The starting design is a 92-residue helical minibinder against 40S ribosomal protein S24 from Paramecium. Its helices 3 and 4 lie across a patch of target strands, loops and short helices, while helix 1 reaches the target's C-terminal helices.

Target sequence: MTFIVKTRKVLLNKVLNRRQLSVELLHPNKPTPSQESVVKELASKYKADERNVVVYGLRTTFGGNRTTGFALIYDTQQYLLKFEPKFRLRRRGIIPKRDGSRKGWKEVKSKLKKTRGAEKTKIYMSRKTDKREVIRAQKETYLKGFVGK

Starting design: SEEEKEVFLKFANLFFEAFEMIEEGSYDEEYVRERAREILEETKGYNISAQEFMELVVKAFNFVYDMAGEEDEEKEGVYDVVENALTEELQQ

Structure prediction before any mutation:
């Protein structure tokens, strides 16, 4: 055991059926612990299945002795799979990694930039909320065409 | 349903807007948080349970984030901002 796990706040999220924890890792003169190590330790501490524990946002402070972050403990695997964003599921290896060469993003980004234009950028930055609502409506129309496929 | 499509599109647009702000260096977390709350208020009364609503939110995020292609921790953080704002309101 090369680190000590402290949990500072426990919040119950009833909508998502999970507990949310602020965590602190103490590891003087040791490298930052892996997410897998922290997941195992938290699962043991809270008597939970490792598969239902998510650790994210680990940031090591200057000096390297402390790391802070967040943890989630889901009631069941079903809720974890339902409510966790895919990027965290991929990072854990629960679902396959996505091919990062998707070309659709460049097309979507280019079309959205056409609605911005230099004039729209100036209006957007210097005008009231009603201009933003018009731009949102235009983007929603575009997205409807994309999603409806 | 049409109500579900509307919720999905509103959050997809919010995530696109937030990602744009991040790329421009003008990300305003409070604006994103408030916009998420506005969308929830605009769609109050729809026949959508709190859990179904959050399923649509995560689907919208996955859709937009996967289209962005590259991993970006700042963009990943947008999901957590929106999720926390919404679940705080939905639990009241």
């Amino acid at each position: 055991m090369t680190f000590i796990v402290k949990t500072r706040k426990v919040l119950l999220n009833k909508v998502l059926n999970r507990r949310q924890l602020s965590v602190e890792l103490l590891h003087p003169n040791k490298p930052t612990p892996s997410q897998e190590s922290v997941v195992k330790e938290l699962a043991s501490k809270y008597k939970a299945d490792e598969r239902n524990v998510v650790v994210y946002g680990l940031r090591t402070t200057f000096g390297g002795n402390r790391t802070t972050g967040f943890a989630l403990i889901y009631d069941t695997q079903q809720y974890l799979l339902k409510f966790e964003p895919k990027f965290r599921l991929r990072r854990r290896g629960i679902i396959p990694k996505r091919d990062g060469s998707r070309k659709g993003w460049k097309e979507v980004k280019s079309k959205l930039k056409k609605t911005r234009g230099a004039e729209k950028t100036k209006i957007y930055m210097s005008r009231k909320t009603d201009k933003r609502e018009v731009i949102r409506a235009q983007k929603e129309t575009y997205l409807k065409g994309f999603v409806g496929k | 349903s049409e109500e579900e499509k509307e919720v999905f599109l509103k959050f997809a647009n919010l995530f696109f807007e937030a990602f744009e702000m991040i790329e421009e260096g003008s990300y305003d977390e409070e604006y994103v948080r408030e916009r998420a709350r506005e969308i929830l208020e605009e769609t109050k009364g729809y026949n959508i349970s709190a859990q179904e609503f959050m399923e649509l939110v995560v689907k919208a995020f996955n859709f937009v984030y996967d289209m962005a292609g590259e991993e970006d921790e700042e963009k990943e953080g947008v999901y957590d901002v929106v999720e926390n704002a919404l679940t705080e309101e939905l639990q009241q």

All structures and binding effects here are computed, not measured. Each variant is built on and compared with the parent, the best design so far. Substitutions always refer to the binder.

E17R/N62E changes E17 in helix 1, salt-bridged to target R132 and R136, and N62 in helix 3, which rests against target K86 and hydrogen-bonds to its backbone. Predicted binding drops sharply. The pose shifts, and E62 keeps the K86 contacts while R17 finds no steady partner. Repulsion from the target arginines may contribute, but the substitutions cannot be separated.

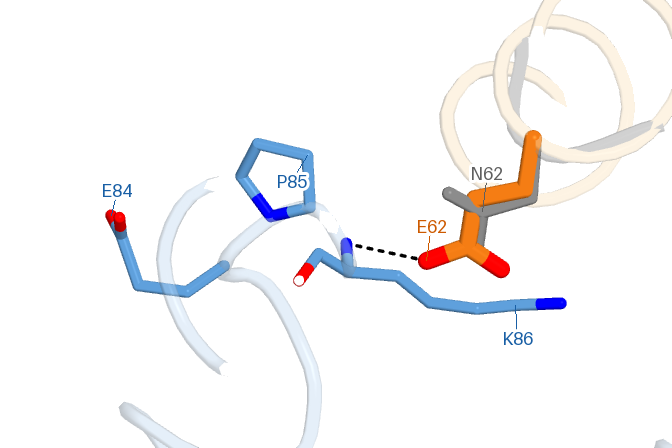
N62E beside target E84, P85 and K86, with the old side chain gray, the new one orange and target residues blue. Throughout, dashed lines are the polar contacts of just the one model drawn; some don't hold up in repeat predictions, and the text doesn't count them.

N62K/E76A/L90S alters N62 along with helix 4 residues E76, which touches target F87 and pairs with R91, and L90, which contacts target V15. The predicted affinity trails the parent's by a wide margin. No reliable pose emerges, so any explanation is tentative: lysine brings positive charge toward target K86, and the smaller residues give up packing surface.

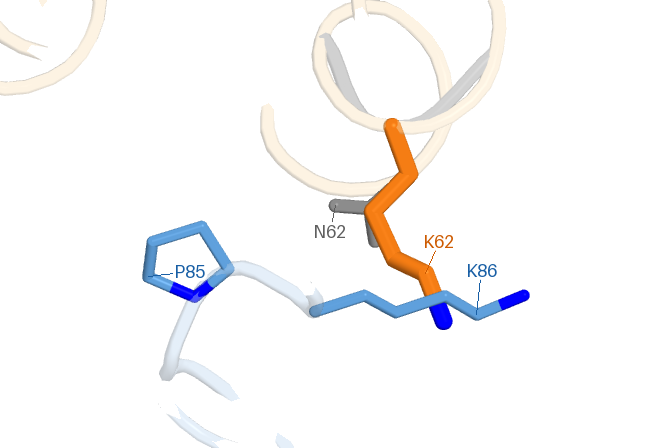
N62K overlaid on the parent's pose, near target P85 and K86.

R35K/L90T replaces R35 in helix 2, which lies against the like-charged target R136, and L90 at target V15. The variant's modelled affinity is lower than the parent's. Neither new residue holds a contact, and the binder shifts, pulling its F8 and L9 off target L143, K144 and V147. Threonine may be too short to cover V15.

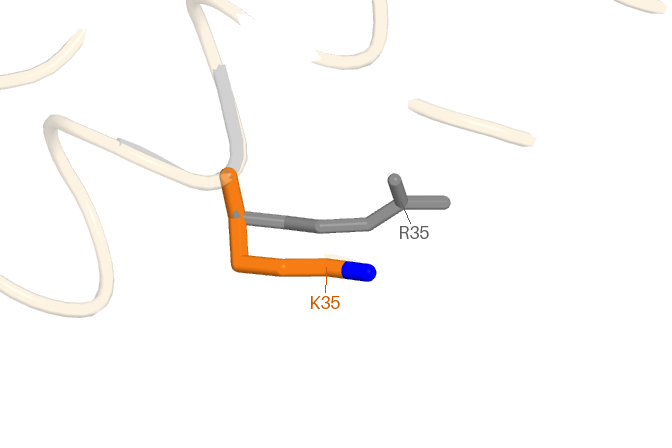
R35K in the new pose, with no target residue close enough to draw.

Y31F/R35Y/A68L changes R35, its helix 2 neighbor Y31, which touches target R132 and hydrogen-bonds to R136, and loop residue A68, which grazes target W105. One would expect binding about as tight as the parent's. F31 meets target Y124, Y35 hydrogen-bonds to R136 and L68 rests on W105. Salt bridges lost from helix 1 may offset these gains.

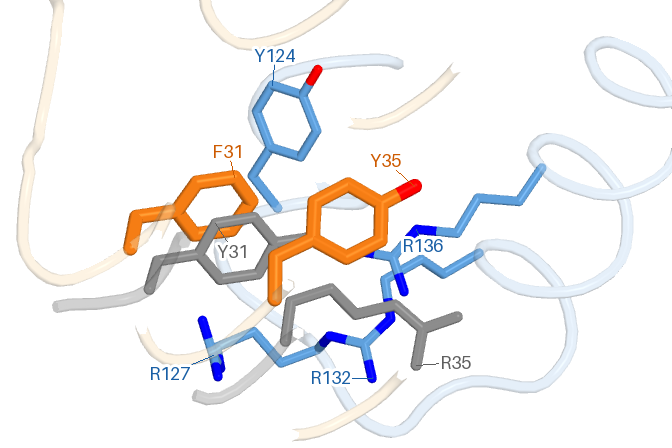
Y31F and R35Y among target Y124, R127, R132 and R136.

D66M/E76V/L90Y removes D66 in helix 3, paired with target R90 and R98, and E76, paired with target R91, and enlarges L90 at target V15. The predicted direction is steeply downward. V76 and Y90 still reach target F87 and V15, but M66 only brushes R98. Stripping acids from this basic surface is a plausible cause.

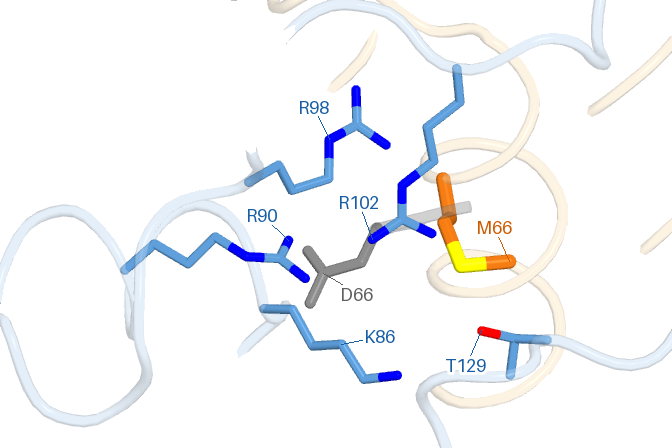
D66M near target K86, R90, R98 and R102.

M54F/N62Q lengthens N62 at target K86 and puts a ring in place of M54, which lies on target L16 and F83 from helix 3. The computed affinity falls far short of the parent's. F54 adds contact with target V15, while Q62 loses the backbone hydrogen bond. The ring may crowd its site, or glutamine may be too long. Every N62 replacement so far accompanies a large predicted loss, though always with other substitutions.

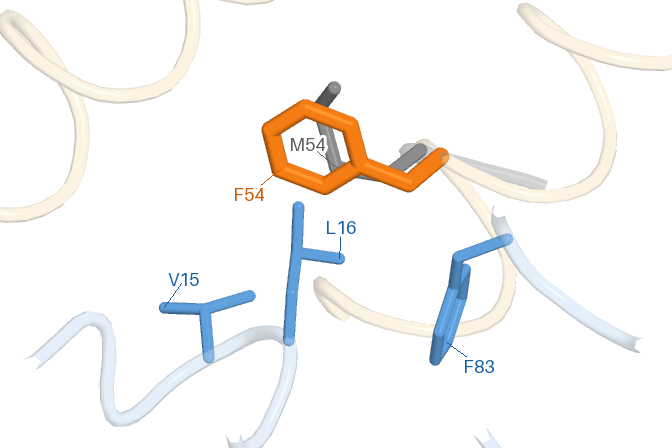
M54F with target V15, L16 and F83.

L9W/Y65S/E76V replaces L9 in helix 1, seated on target L143, K144 and V147, and both Y65 in helix 3 and E76, which touch target F87. Affinity appears lower in the model. The pose shifts, W9 moves to target T121, and S65 leaves F87. Reduced cover of that ring and the missing salt bridge to target R91 could both matter.

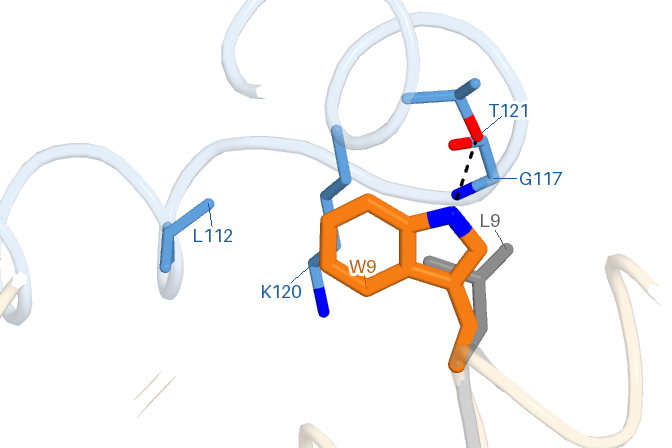
L9W in the new pose, near target L112, K120 and T121.

L9E/E17R/A68E puts charges at the hydrophobic L9 contact and at A68 beside target W105, and reverses E17 opposite target R132 and R136. This variant should bind roughly as tightly as the parent, by prediction. In a shifted pose E9 and R17 have no steady partners, but E68 pairs with target K109 and makes backbone hydrogen bonds with R98 and R102. Either this compensates, or those helix 1 contacts contribute little.

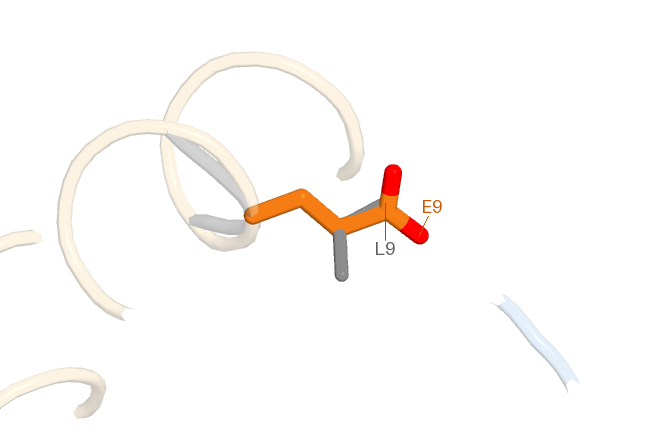
L9E in the new pose, with no target residue close enough to draw.

K10L/F16M changes K10, which skims target E140, and F16, which rests on target W105 and L112, both in helix 1. Predicted binding stays about level. L10 makes no lasting contact, and M16 keeps the old partners and adds target K109 as the pose shifts. A flexible hydrophobic chain apparently can stand in for the ring.

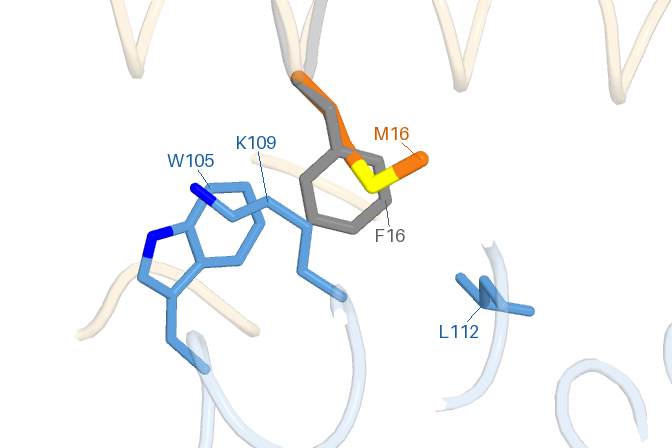
F16M in the new pose, with target W105, K109 and L112.

N13K/I22V/L90I alters helix 1 residues N13, against target R136 and K139, and I22, which has no steady target contact, plus L90 at target V15. The computed affinity roughly equals the parent's. The pose shifts and neither K13 nor V22 engages the target. I90 stays on V15, suggesting that a similarly sized hydrophobic residue suffices there.

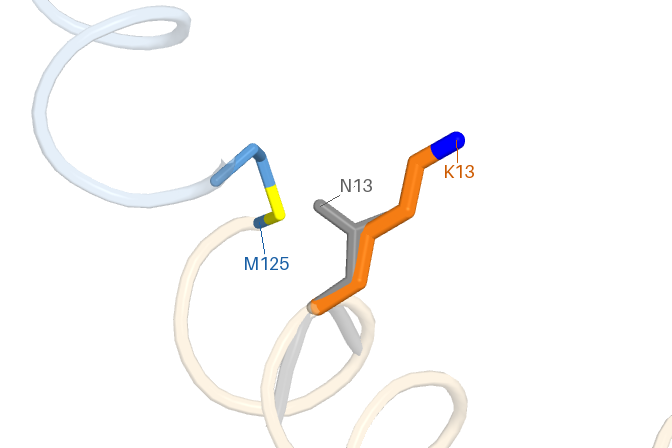
N13K in the new pose, near target M125.

K5E/Y79F changes K5 in helix 1, which has no steady partner, and Y79 in helix 4, which lies on target P85 and hydrogen-bonds to the F83 backbone. Modelled affinity is higher, and this variant becomes the parent. E5 touches target K144, F79 stays on P85 without the hydrogen bond, and binder V58 moves from P85 to F83. The acid may suit the basic target, or the plain ring may fit this nonpolar patch better.

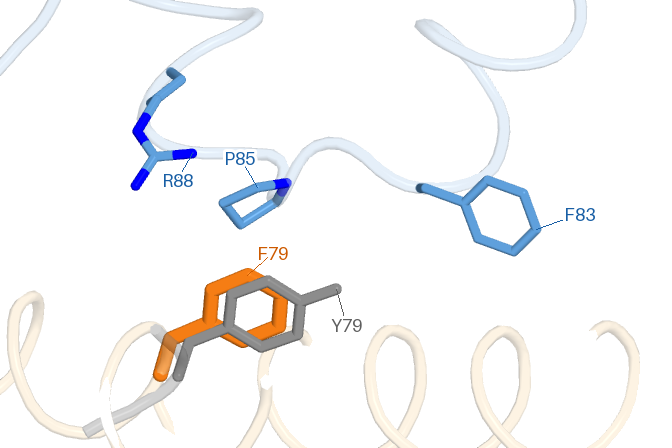
Y79F with target F83, P85 and R88.

D66E/D80M/E83Q lengthens D66, paired with target R90 and R98, and neutralizes helix 4 residues D80, paired with target R88, and E83, which touches target L16 and pairs with R18. One would expect tighter binding than the parent's, so all three substitutions are carried forward. E66 keeps its salt bridges, M80 lies on target Y56, and Q83 stays on L16 while hydrogen-bonding to R18 and the target F83 backbone. Packing and hydrogen bonds seem to repay the lost charge pairs, though no single substitution can be credited.

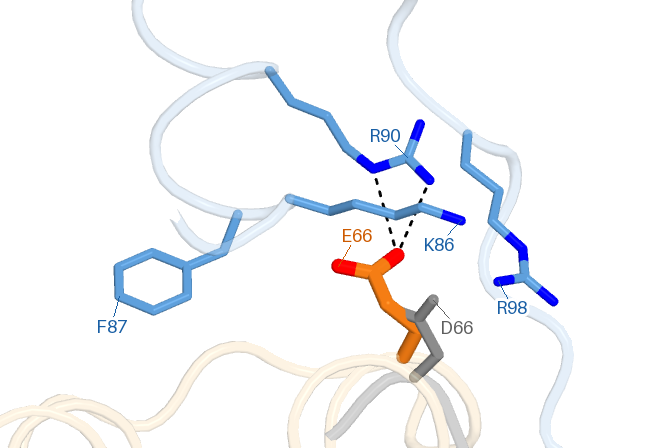
D66E with target K86, F87, R90 and R98.

E23S/E42I/Y65H replaces E23 in helix 1, paired with target K109, E42 in helix 2, which has no steady partner, and Y65 on target F87. The predicted trend is flat. The pose shifts, and S23 and I42 hold no contacts. H65 remains on F87, so a smaller ring may be enough.

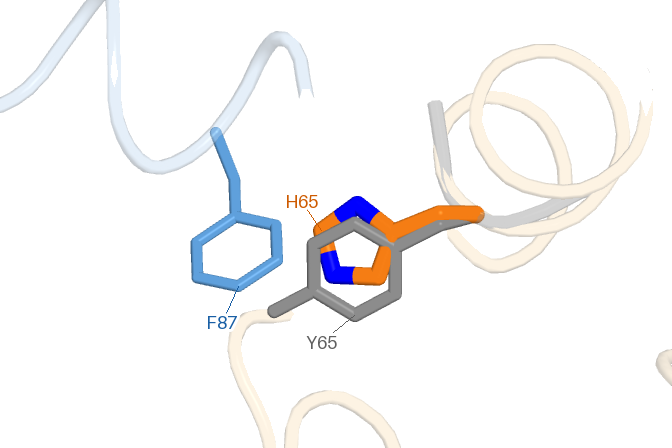
Y65H in the new pose, beside target F87.

E17L/E24K/E71Y changes E17 and E24 in helix 1, neither steadily engaged in this parent, and loop residue E71, paired with target R91. The computed affinity is close to the parent's. L17 stays free, K24 approaches the like-charged target R116, and Y71 only grazes R91. The lost salt bridge may be dispensable because binder E76 also pairs with R91.

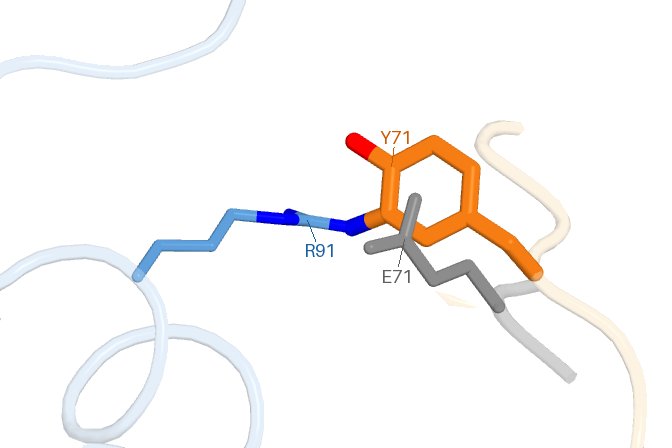
E71Y beside target R91.

A12V/N13Q/T87N alters A12 and N13 in helix 1, both lightly touching target L143, and T87 in helix 4, which hydrogen-bonds to target N13 and nestles against V15 and L16. Affinity comes out lower in the model. V12 meets target Y124, Q13 has no steady partner, and N87 keeps only L16. Binder L90 and Q91 also leave target V15, so a loosened end of helix 4 is the likely cost.

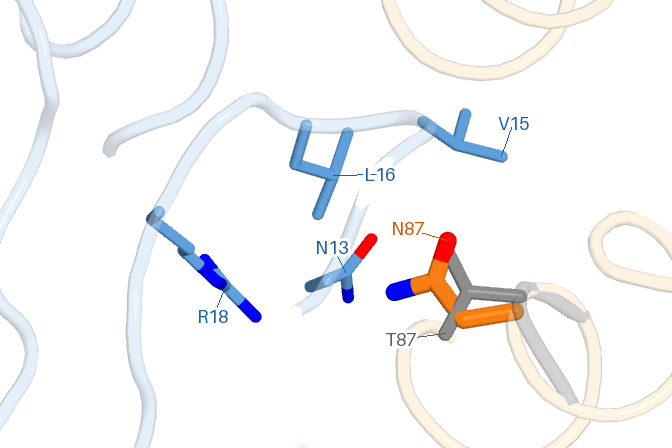
T87N in the new pose, with target N13, V15, L16 and R18.

Y65E/Q91Y replaces Y65 on target F87 and Q91 in helix 4, which touches target N13 and V15 and hydrogen-bonds to the K14 backbone. One would expect weaker binding than the parent's. E65 pairs with target R90 and R98, but binder E66 trades R98 for K86. Y91 hardly reaches V15, and binder Q83 and T87 lose hydrogen bonds. The new charge pairs probably fail to replace the ring contact and the helix 4 network.

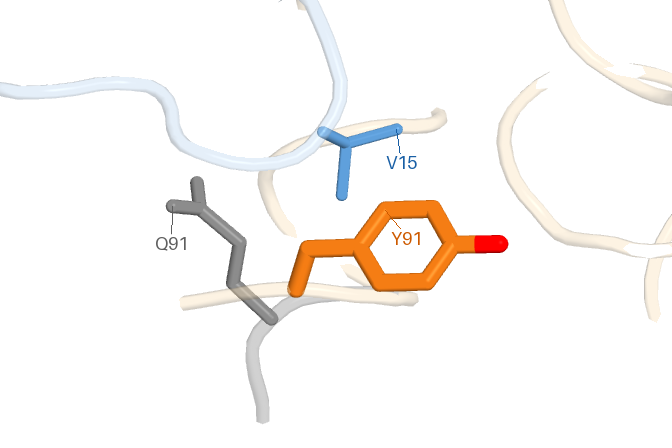
Q91Y near target V15.

The best design is K5E/D66E/Y79F/D80M/E83Q, with a confidently modelled interface and better predicted binding than the start.

Final design: SEEEEEVFLKFANLFFEAFEMIEEGSYDEEYVRERAREILEETKGYNISAQEFMELVVKAFNFVYEMAGEEDEEKEGVFMVVQNALTEELQQ

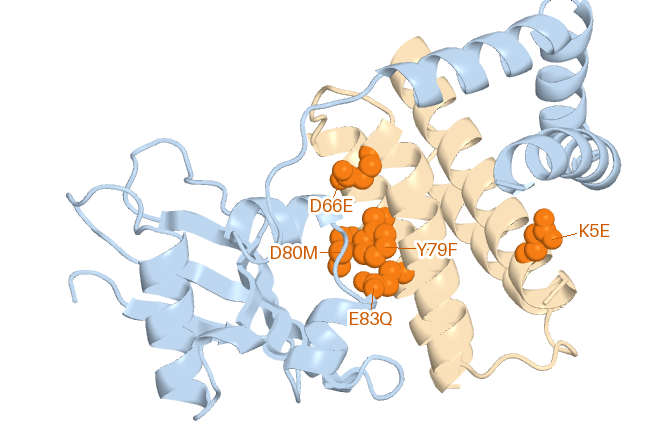
The final complex, with the target pale blue, the binder pale orange and the substituted side chains as orange spheres.

The predictions favor an interface carried by helices 3 and 4, with the caveat that no substitution is tested alone. Hydrophobic binder residues M54, V58, F61 and F79 cover target L16, F83, P85 and F87, helped by a ring at position 65 and by M80 on target Y56. Binder N62 hydrogen-bonds to the target K86 backbone, and acids at positions 66 and 76 face target R90, R98 and R91. Along the target's N13 to R18 stretch, the models favor polar Q83, T87 and Q91, with leucine or isoleucine at position 90.

Helix 1 is more tolerant, often changing partners with little predicted effect. The changes to avoid are those that accompany predicted losses: replacing N62, removing the acid at 66 or 76, losing the ring at 65, and pulling the end of helix 4 away from target V15.